Researcher: A phenylalanine in the target's last helix sits at the centre of this site, next to an exposed strand. What are we working with?

Modeller: The target is a type 1 glutamine amidotransferase from Weizmannia acidilactici, and the binder is a nanobody. Both are numbered sequentially along the chains shown.

Target: MNIETEIGWFPVRFTEESLHHPYFKTFQASPDVLHWHGDTFTIPDGAVVLASSEACKNQAFLYGTNIVAFQFHPEVTEKIFQNFLIHAKEDLQLTGTYIQNEETMHAKMPDLSEIRRQFTAFLNAFSLSR
Starting binder, the first template: QVQLVESGGGLVQAGGSLKVSCAASGRTENLYIMAWFRQAPGKEREFVSGIYRNGSPHYADSVKGRFTISRDNTKNTVSLQMDSLKPEDTAVYYCAAAAGFPALPGGIILIDYWGQGTQVTVSS

A model of the two together, with the target as the first chain:
């Protein structure tokens, strides 16, 4: 159970193990990523936890070789971000330590091409090299 | 759940051409990569070709210039046009895909899926 809601651009910290993992070494160690969640997923027995943030200890896991979960959105594009603003508009009324308002989210948006490059490299490792 | 079904395999003479296709069904929200692998008898499964959702293709060196991968995101299909076929191209060809799903309560889950394979036989 996650104790903090995360909405906006915050860093995640990949573990030392993940930085040497063929799939996850494609990410920088602490990328700024889009968060939009108020709870967290249950970690299956036997899964390896690969990333955390200040607000959420369970930011990523790998189960076996073929299932990966992220508690953030590495797939984000400008269009996907705009869709969050439109379709999750009621969440913009929330406040909290790890909740950015809309103005802050626009101001702190990272270079999405860099996030996309890292996610694409991850997808290569995850799917094409198996 | 995503299901991948290959079609179009068969017997062809060396120097000939063949097209294999793969259709994805089920929860196909985001098929980030669709790919072809192959496995010849007594050998390990090897990467042949892959294609991102944006259309960017990748090829193993052994097939560059002879094979062309294409993808229809509306129908969630991938095809592999195989020209100038050689006996060493004989294998079971497998479709694979990396699929993304919403993770509750937020985020994304990525799963690799595989098809059952289609036989391609290239005779001398």
């Amino acid at each position: 159970m996650n104790i903090e809601t995360e909405i906006g651009w915050f860093p995640v910290r990949f573990t030392e193990e993940s930085l040497h993992h063929p799939y996850f070494k494609t990410f920088q160690a602490s990328p700024d990523v889009l968060h939009w969640h108020g709870d967290t997923f249950t970690i299956p027995d036997g899964a390896v936890v690969l990333a955390s943030s200040e607000a959420c200890k369970n930011q990523a896991f790998l189960y076996g070789t073929n299932i990966v979960a992220f508690q953030f959105h590495p797939e984000v594009t400008e269009k996907i971000f705009q869709n969050f603003l439109i379709h999750a508009k009621e969440d913009l009324q929330l406040t909290g330590t790890y909740i950015q308002n809309e103005e802050t989210m626009h101001a702190k948006m990272p270079d999405l091409s860099e996030i996309r490059r890292q996610f694409t490299a991850f997808l290569n490792a995850f799917s094409l090299s198996r | 759940q995503v299901q991948l079904v290959e079609s179009g395999g068969g017997l062809v003479q060396a120097g000939g051409s063949l097209k294999v296709s793969c259709a994805a069904s089920g929860r196909t929200e985001n098929l980030y990569i669709m790919a072809w692998f192959r496995q010849a008898p007594g050998k390990e499964r090897e990467f042949v070709s892959g294609i991102y959702r944006n259309g960017s293709p990748h090829y193993a060196d052994s097939v560059k210039g002879r094979f062309t991968i294409s993808r229809d995101n509306t129908k969630n299909t991938v095809s592999l046009q195989m020209d100038s076929l050689k006996p060493e191209d004989t294998a079971v060809y497998y479709c694979a895909a990396a699929a993304g799903f919403p993770a509750l309560p937020g985020g994304i889950i990525l799963i690799d899926y595989w098809g059952q394979g289609t036989q391609v036989t290239v005779s001398s």

Modeller: That phenylalanine is F126. In the starting model, the binder's CDR3 runs along the target's strand, pairing backbone to backbone at N66, V68 and F70, while CDR1 and CDR2 lean on the helix from F119 to L128. Structures and binding calls alike come from prediction; nothing here is measured.

Researcher: Evaluate how P105G/I111L, both in CDR3, affects the binder compared with the template.

Modeller: It probably underperforms the template by a wide margin, so the template stays. P105 packs on the target's D39, T40 and F41, and I111 packs on its I67. The mutant has no reliable modelled placement, so its new contacts can't be read. Glycine does remove the side chain that covers the loop, but the two substitutions can't be separated.

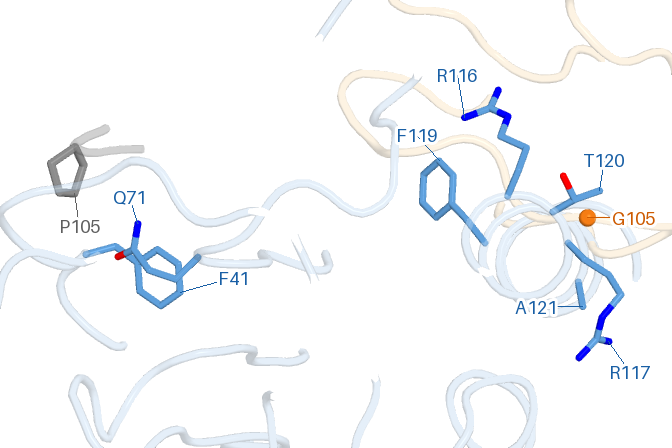
P105G laid onto the template's pose, with the old side chain gray, the new one orange and target residues including F41 and Q71 blue. Only one of the repeated predictions is pictured each time, with dashes for its possible hydrogen bonds; some don't hold up in repeat predictions, and the text doesn't count them.

Researcher: Does I111S, near the end of CDR3, strengthen how the binder holds onto the target?

Modeller: No, binding is predicted to get much weaker, and the template is kept. I111 packs on the target's I67, and the serine mutant gives no dependable pose. The likely reason is that a small polar side chain is a poor substitute for a greasy one against isoleucine.

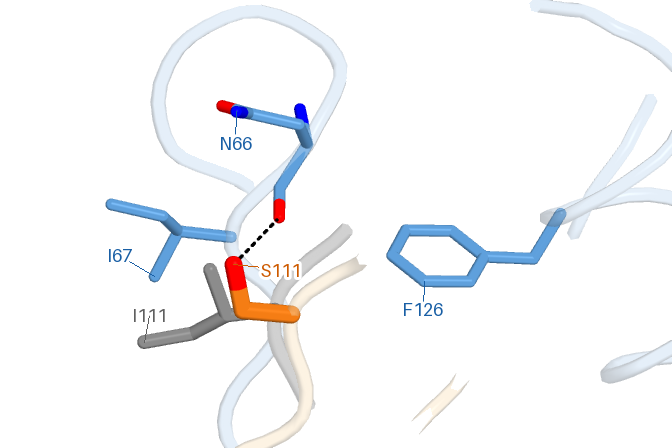
I111S beside the target's N66, I67 and F126.

Researcher: Does G107S, at the middle of CDR3, make the binder bind the target better?

Modeller: No, it is predicted to bind far worse, and the template doesn't change. G107 bonds to the target's H73 through its own backbone. With serine the model can't settle the interface. Glycine has no side chain, so the added bulk may be unwelcome, though the contacts alone don't prove it.

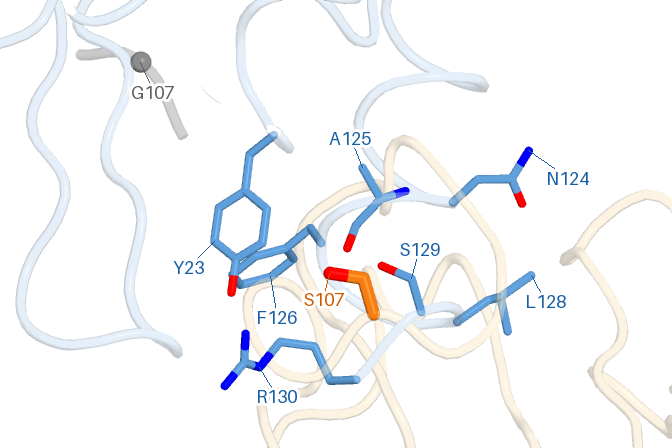
G107S laid onto the template's pose, with target residues including N124, F126 and R130.

Researcher: Does L110M, in CDR3, weaken or strengthen the grip on the target?

Modeller: It weakens it, heavily, by prediction; the template stands. L110 pairs with the backbone of the target's V68 and packs on F70, F119, F122 and F126. The methionine mutant has no trustworthy pose. Methionine is greasy too, so loss of hydrophobicity doesn't explain the result, and the contacts offer no clear reason.

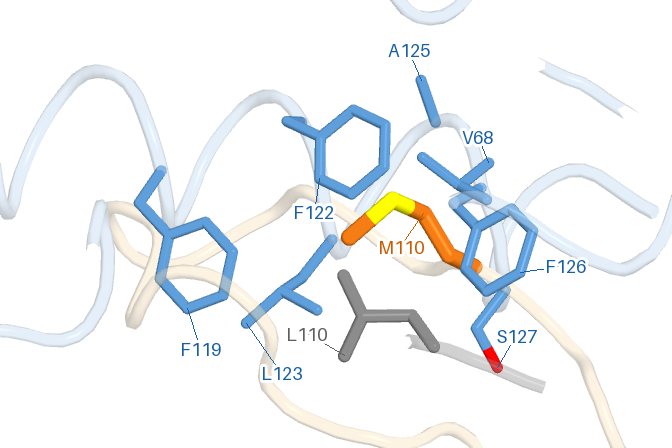
L110M laid onto the template's pose, with target residues including V68, F119, F122 and F126.

Researcher: Evaluate how Y52A, in CDR2, compares with the template.

Modeller: It probably underperforms by a wide margin and isn't carried forward. The Y52 side chain packs on the target's T120 and hydrogen-bonds to that residue's backbone and to N124. Alanine has neither the ring nor the hydroxyl to do this, which probably explains the loss, although the mutant's own pose is too uncertain to inspect.

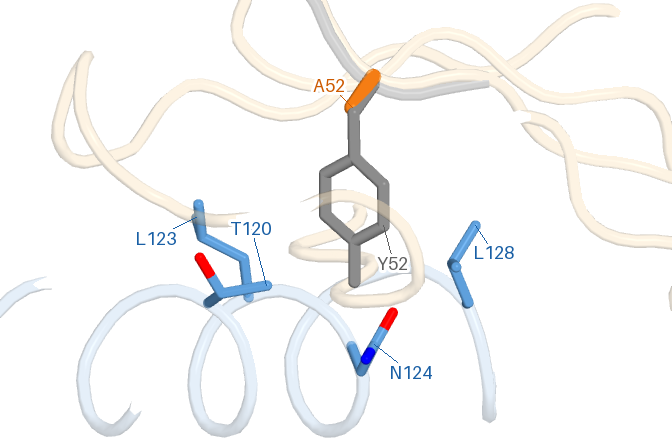
Y52A laid onto the template's pose, with the target's T120, L123, N124 and L128.

Researcher: Does I33T, in CDR1, strengthen the hold on the target?

Modeller: No, binding is predicted to become much weaker, and the template remains. I33 packs on the target's L123 and L128. Threonine is smaller and more polar, so it probably covers those leucines less well. No confident arrangement of the mutant is available to confirm that.

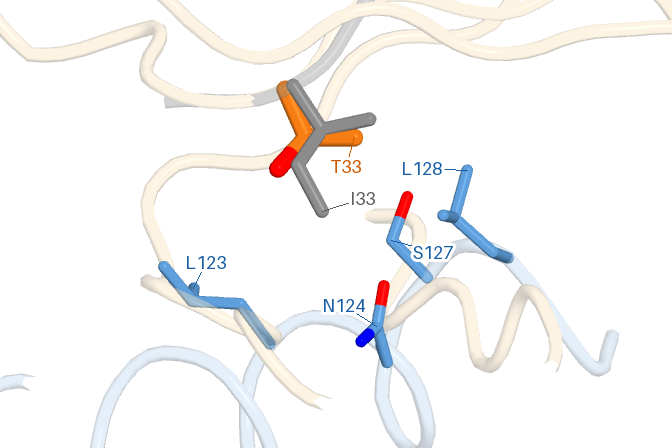
I33T laid onto the template's pose, with the target's L123, N124, S127 and L128.

Researcher: Does P105S, in CDR3, make the binder bind better?

Modeller: Yes, binding is predicted to go up, and P105S becomes the template. P105 only packs, on the target's D39, T40 and F41. S105 still packs on D39 and T40, while its side chain bonds to the backbone of F41 and to Q71, and its own backbone also bonds to Q71. A small polar side chain probably suits this polar loop.

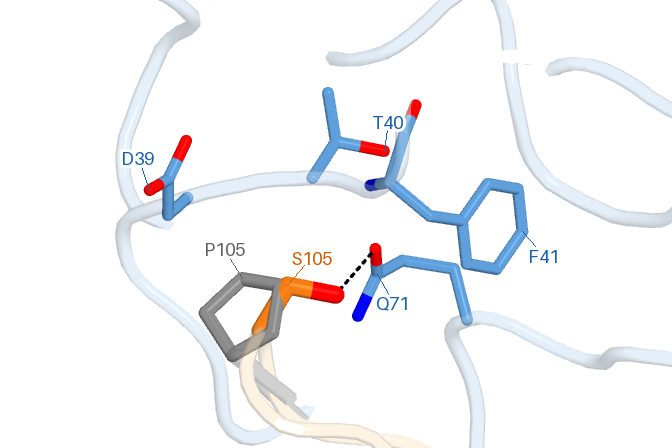
P105S beside the target's D39, T40, F41 and Q71.

Researcher: With S105 in place, does I111S weaken or strengthen the grip?

Modeller: It weakens it greatly, by prediction, so the S105 template is retained. As before, I111 packs on the target's I67 and the serine mutant yields no convincing pose. The same inference holds: serine offers I67 too little hydrophobic surface.

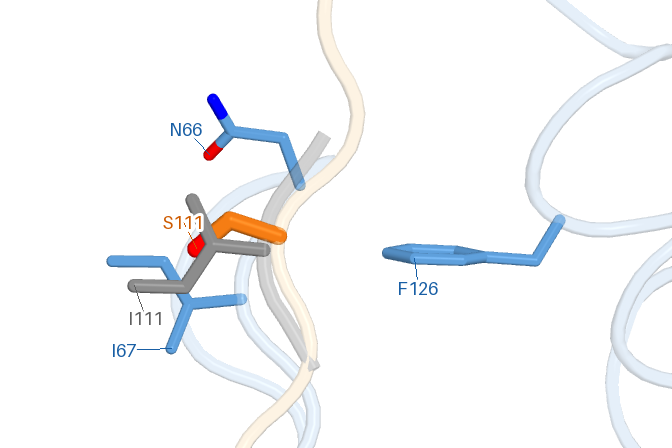
I111S, in the S105 background, beside the target's N66, I67 and F126.

Researcher: Evaluate how I33Y/A98I, in CDR1 and CDR3, compares with the template.

Modeller: It probably outperforms the template and replaces it. I33 packs on the target's L128; Y33 instead packs on L123 and hydrogen-bonds to N124. A98 packs on F126; I98 reaches both L123 and F126. Nearby, Y32 gains a bond to the target's R116 but loses its packing on E75. Larger side chains probably cover the helix better, but the gain can't be divided between the two.

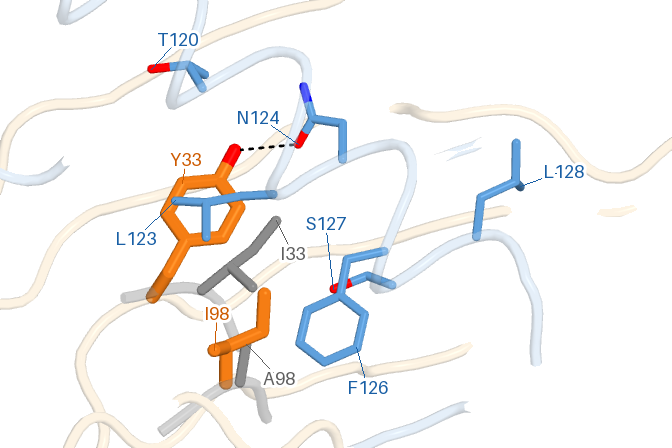
I33Y/A98I beside target helix residues including L123, N124 and F126.

Researcher: Does G107N/L110V, in CDR3, strengthen how the binder holds on?

Modeller: No, binding is predicted to get much weaker, and the template stays. G107 uses its backbone to bond to the target's H73; L110 pairs with V68 and packs on F70, F119 and F122. The mutant's pose is unreliable. Asparagine adds bulk and valine removes some, but neither can be blamed alone.

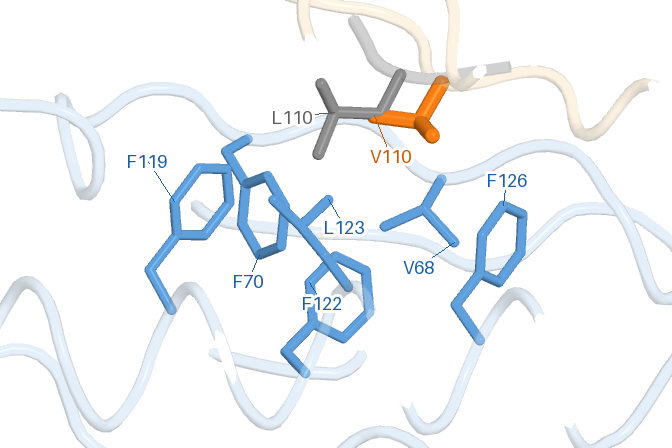
L110V beside target residues including V68, F70, F119 and F122.

Researcher: Does I111S make this newer template bind better?

Modeller: No, it is predicted to bind far worse, and the template holds. This time there is a pose to read. S111 loses the packing on the target's I67 and makes only slight contact with N66 and F126. Next to it, D112 loses its backbone pairing with N66. Serine's small, polar side chain again seems a poor match for I67.

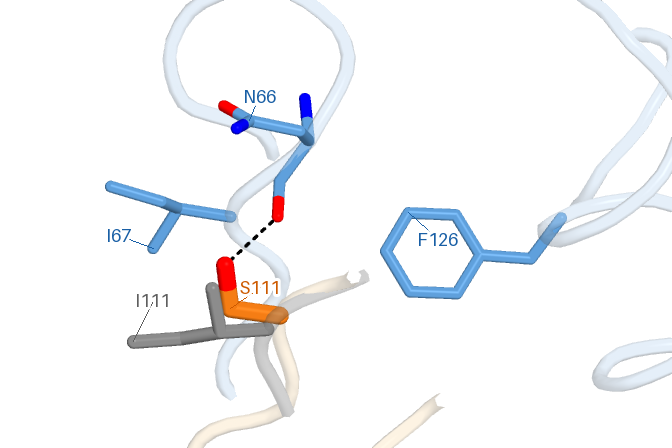
I111S, in the Y33/I98 background, beside the target's N66, I67 and F126.

Researcher: Does Y33P, in CDR1, weaken or strengthen the grip?

Modeller: It weakens it, by prediction, so Y33 stays. Y33 packs on the target's L123 and hydrogen-bonds to N124. P33 still packs on L123 and adds S127, but the bond to N124 is gone. Proline has no hydroxyl to replace it, which probably contributes.

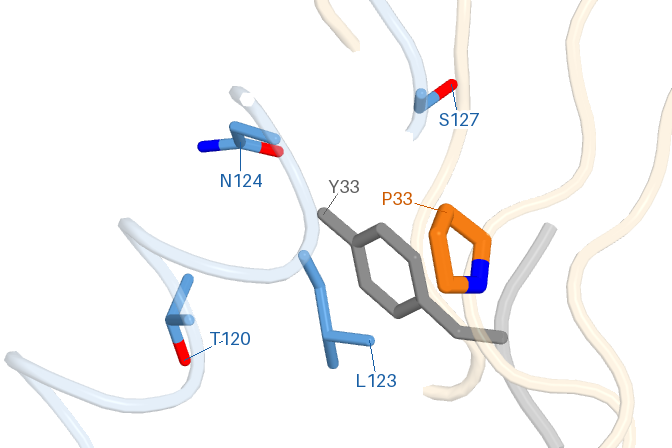
Y33P beside the target's T120, L123, N124 and S127.

Researcher: Evaluate how D112N, at the end of CDR3, compares with the template.

Modeller: It probably outperforms the template by a wide margin and takes its place. D112 pairs with the target's N66 through its backbone, packs on N66 and F126, and bonds to S127. N112 keeps the pairing and adds another backbone bond to N66, while its side chain bonds to S129 and to the backbones of S127 and S129. A neutral amide probably suits this polar stretch better than a negative charge. Y32's bond to the target's R116 is lost, evidently at little cost in the prediction.

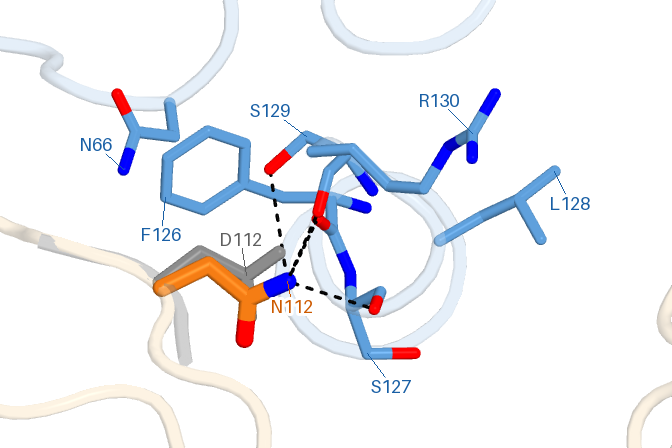
D112N beside target residues including N66, F126, S127 and S129.

Researcher: Does N54D, in CDR2, strengthen the hold on the target?

Modeller: No, binding is predicted to stay roughly where it was, and the template is unchanged. N54 has no steady target contact, whereas D54 forms a salt bridge with the target's R116, as opposite charges would suggest. Elsewhere, though, Y52 loses its bond to the backbone of T120 and Y33 its packing on S127, which may offset the gain.

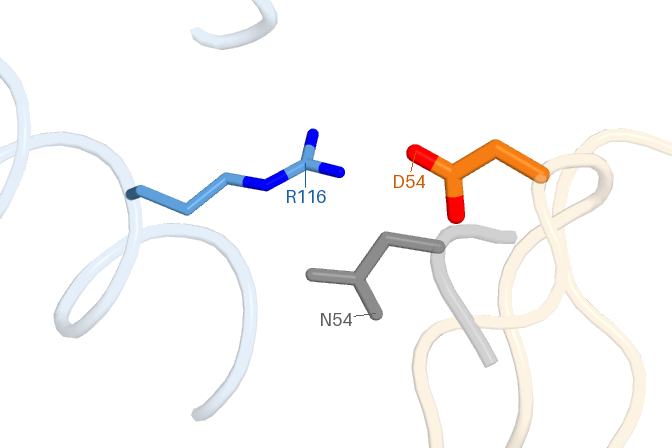
N54D beside the target's R116.

Researcher: Does N112F, in CDR3, make the binder bind better?

Modeller: No, it is predicted to bind worse, so N112 stays. F112 keeps the backbone pairing with the target's N66 and packs on N66, F126, S127 and R130. It loses the side-chain bonds to S127 and S129, which phenylalanine cannot make. Extra packing probably doesn't repay that loss.

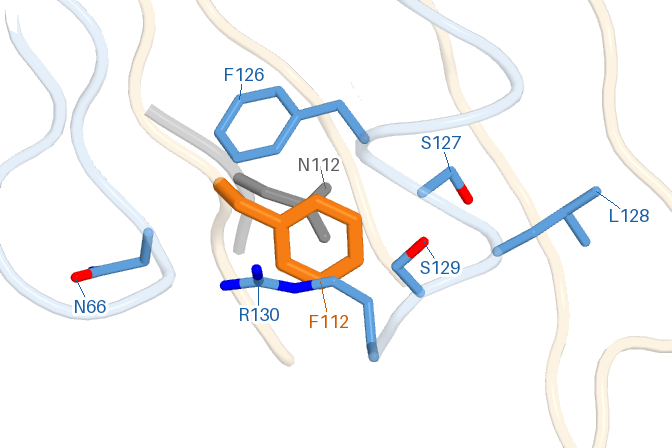
N112F beside target residues including N66, F126, S127, S129 and R130.

Researcher: Does L110F/I111M, in CDR3, weaken or strengthen the grip?

Modeller: It weakens it, by prediction, and the template is kept. F110 preserves L110's pairing with the target's V68 and its packing on F70, F119 and F122, and adds F126. M111 touches N66, I67 and F126 only lightly, where I111 packs on I67. G107 also loses its bond to H73. The weaker cover over I67 may matter, but the substitutions came together.

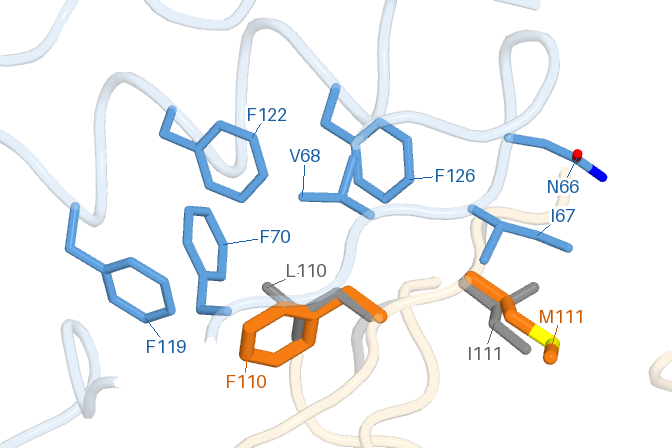
L110F/I111M beside target residues including I67, V68, F119, F122 and F126.

Researcher: Evaluate how I98R, in CDR3, compares with the template.

Modeller: It probably underperforms by a wide margin, and I98 is retained. I98 packs on the target's L123, F126 and S127. Arginine would bring a positive charge to a largely greasy patch, a likely reason for the loss. The mutant's pose is too unsure to show where that side chain goes.

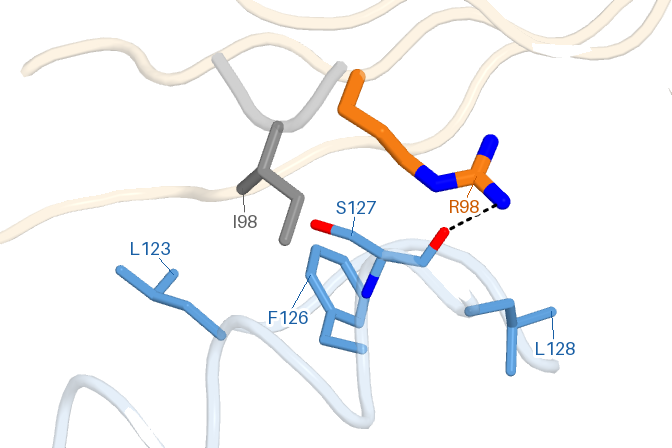
I98R beside the target's L123, F126, S127 and L128.

Researcher: Does Y52F, in CDR2, strengthen how the binder holds on?

Modeller: No, binding is predicted to get weaker, and Y52 stays. F52 keeps the packing on the target's T120 and L123 but loses the hydrogen bond to the backbone of T120. The ring remains and only the hydroxyl goes, so that missing bond is the likely reason.

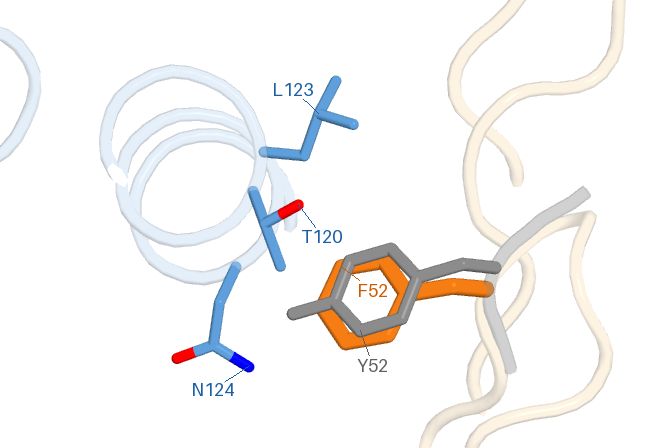
Y52F beside the target's T120, L123 and N124.

Researcher: Which design finishes best?

Modeller: The template carrying P105S, I33Y/A98I and D112N, predicted to bind far better than the start.

Final binder: QVQLVESGGGLVQAGGSLKVSCAASGRTENLYYMAWFRQAPGKEREFVSGIYRNGSPHYADSVKGRFTISRDNTKNTVSLQMDSLKPEDTAVYYCAAIAGFPALSGGIILINYWGQGTQVTVSS

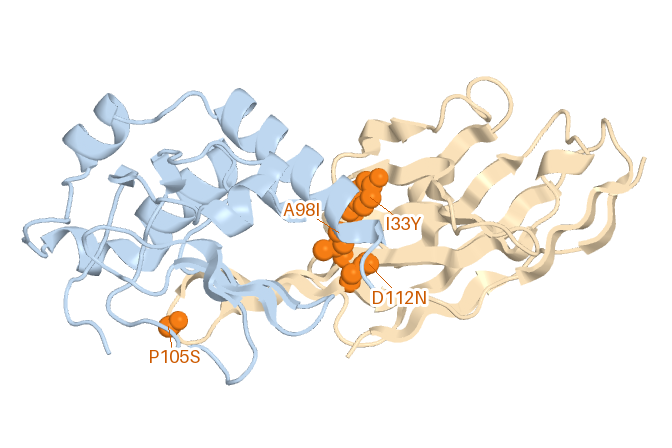
The whole final complex, with the target pale blue, the binder pale orange and the changed side chains as orange spheres.

Researcher: What does this target want from a binder?

Modeller: The predictions favor a CDR3 that pairs with the target's strand and fits closely against it. At 111, keep isoleucine over I67: serine fails in every background, while leucine and methionine were tried only alongside other changes. At 110, keep leucine against the phenylalanines; methionine alone does badly, and valine and phenylalanine remain less certain because they had partners. At 107, keep glycine, since even serine is heavily disfavored.

At the edges, polar groups pay. Position 105 favors serine, small and able to bond to F41's backbone and Q71. Position 112 favors asparagine over both aspartate and phenylalanine, for its bonds around S127 and S129.

Against the helix, position 52 needs tyrosine's ring and hydroxyl together. Tyrosine at 33 and isoleucine at 98 look good as a pair, though their separate shares are unknown; avoid proline at 33 and arginine at 98. Position 54 looks tolerant: a new salt bridge to R116 brings no clear predicted gain.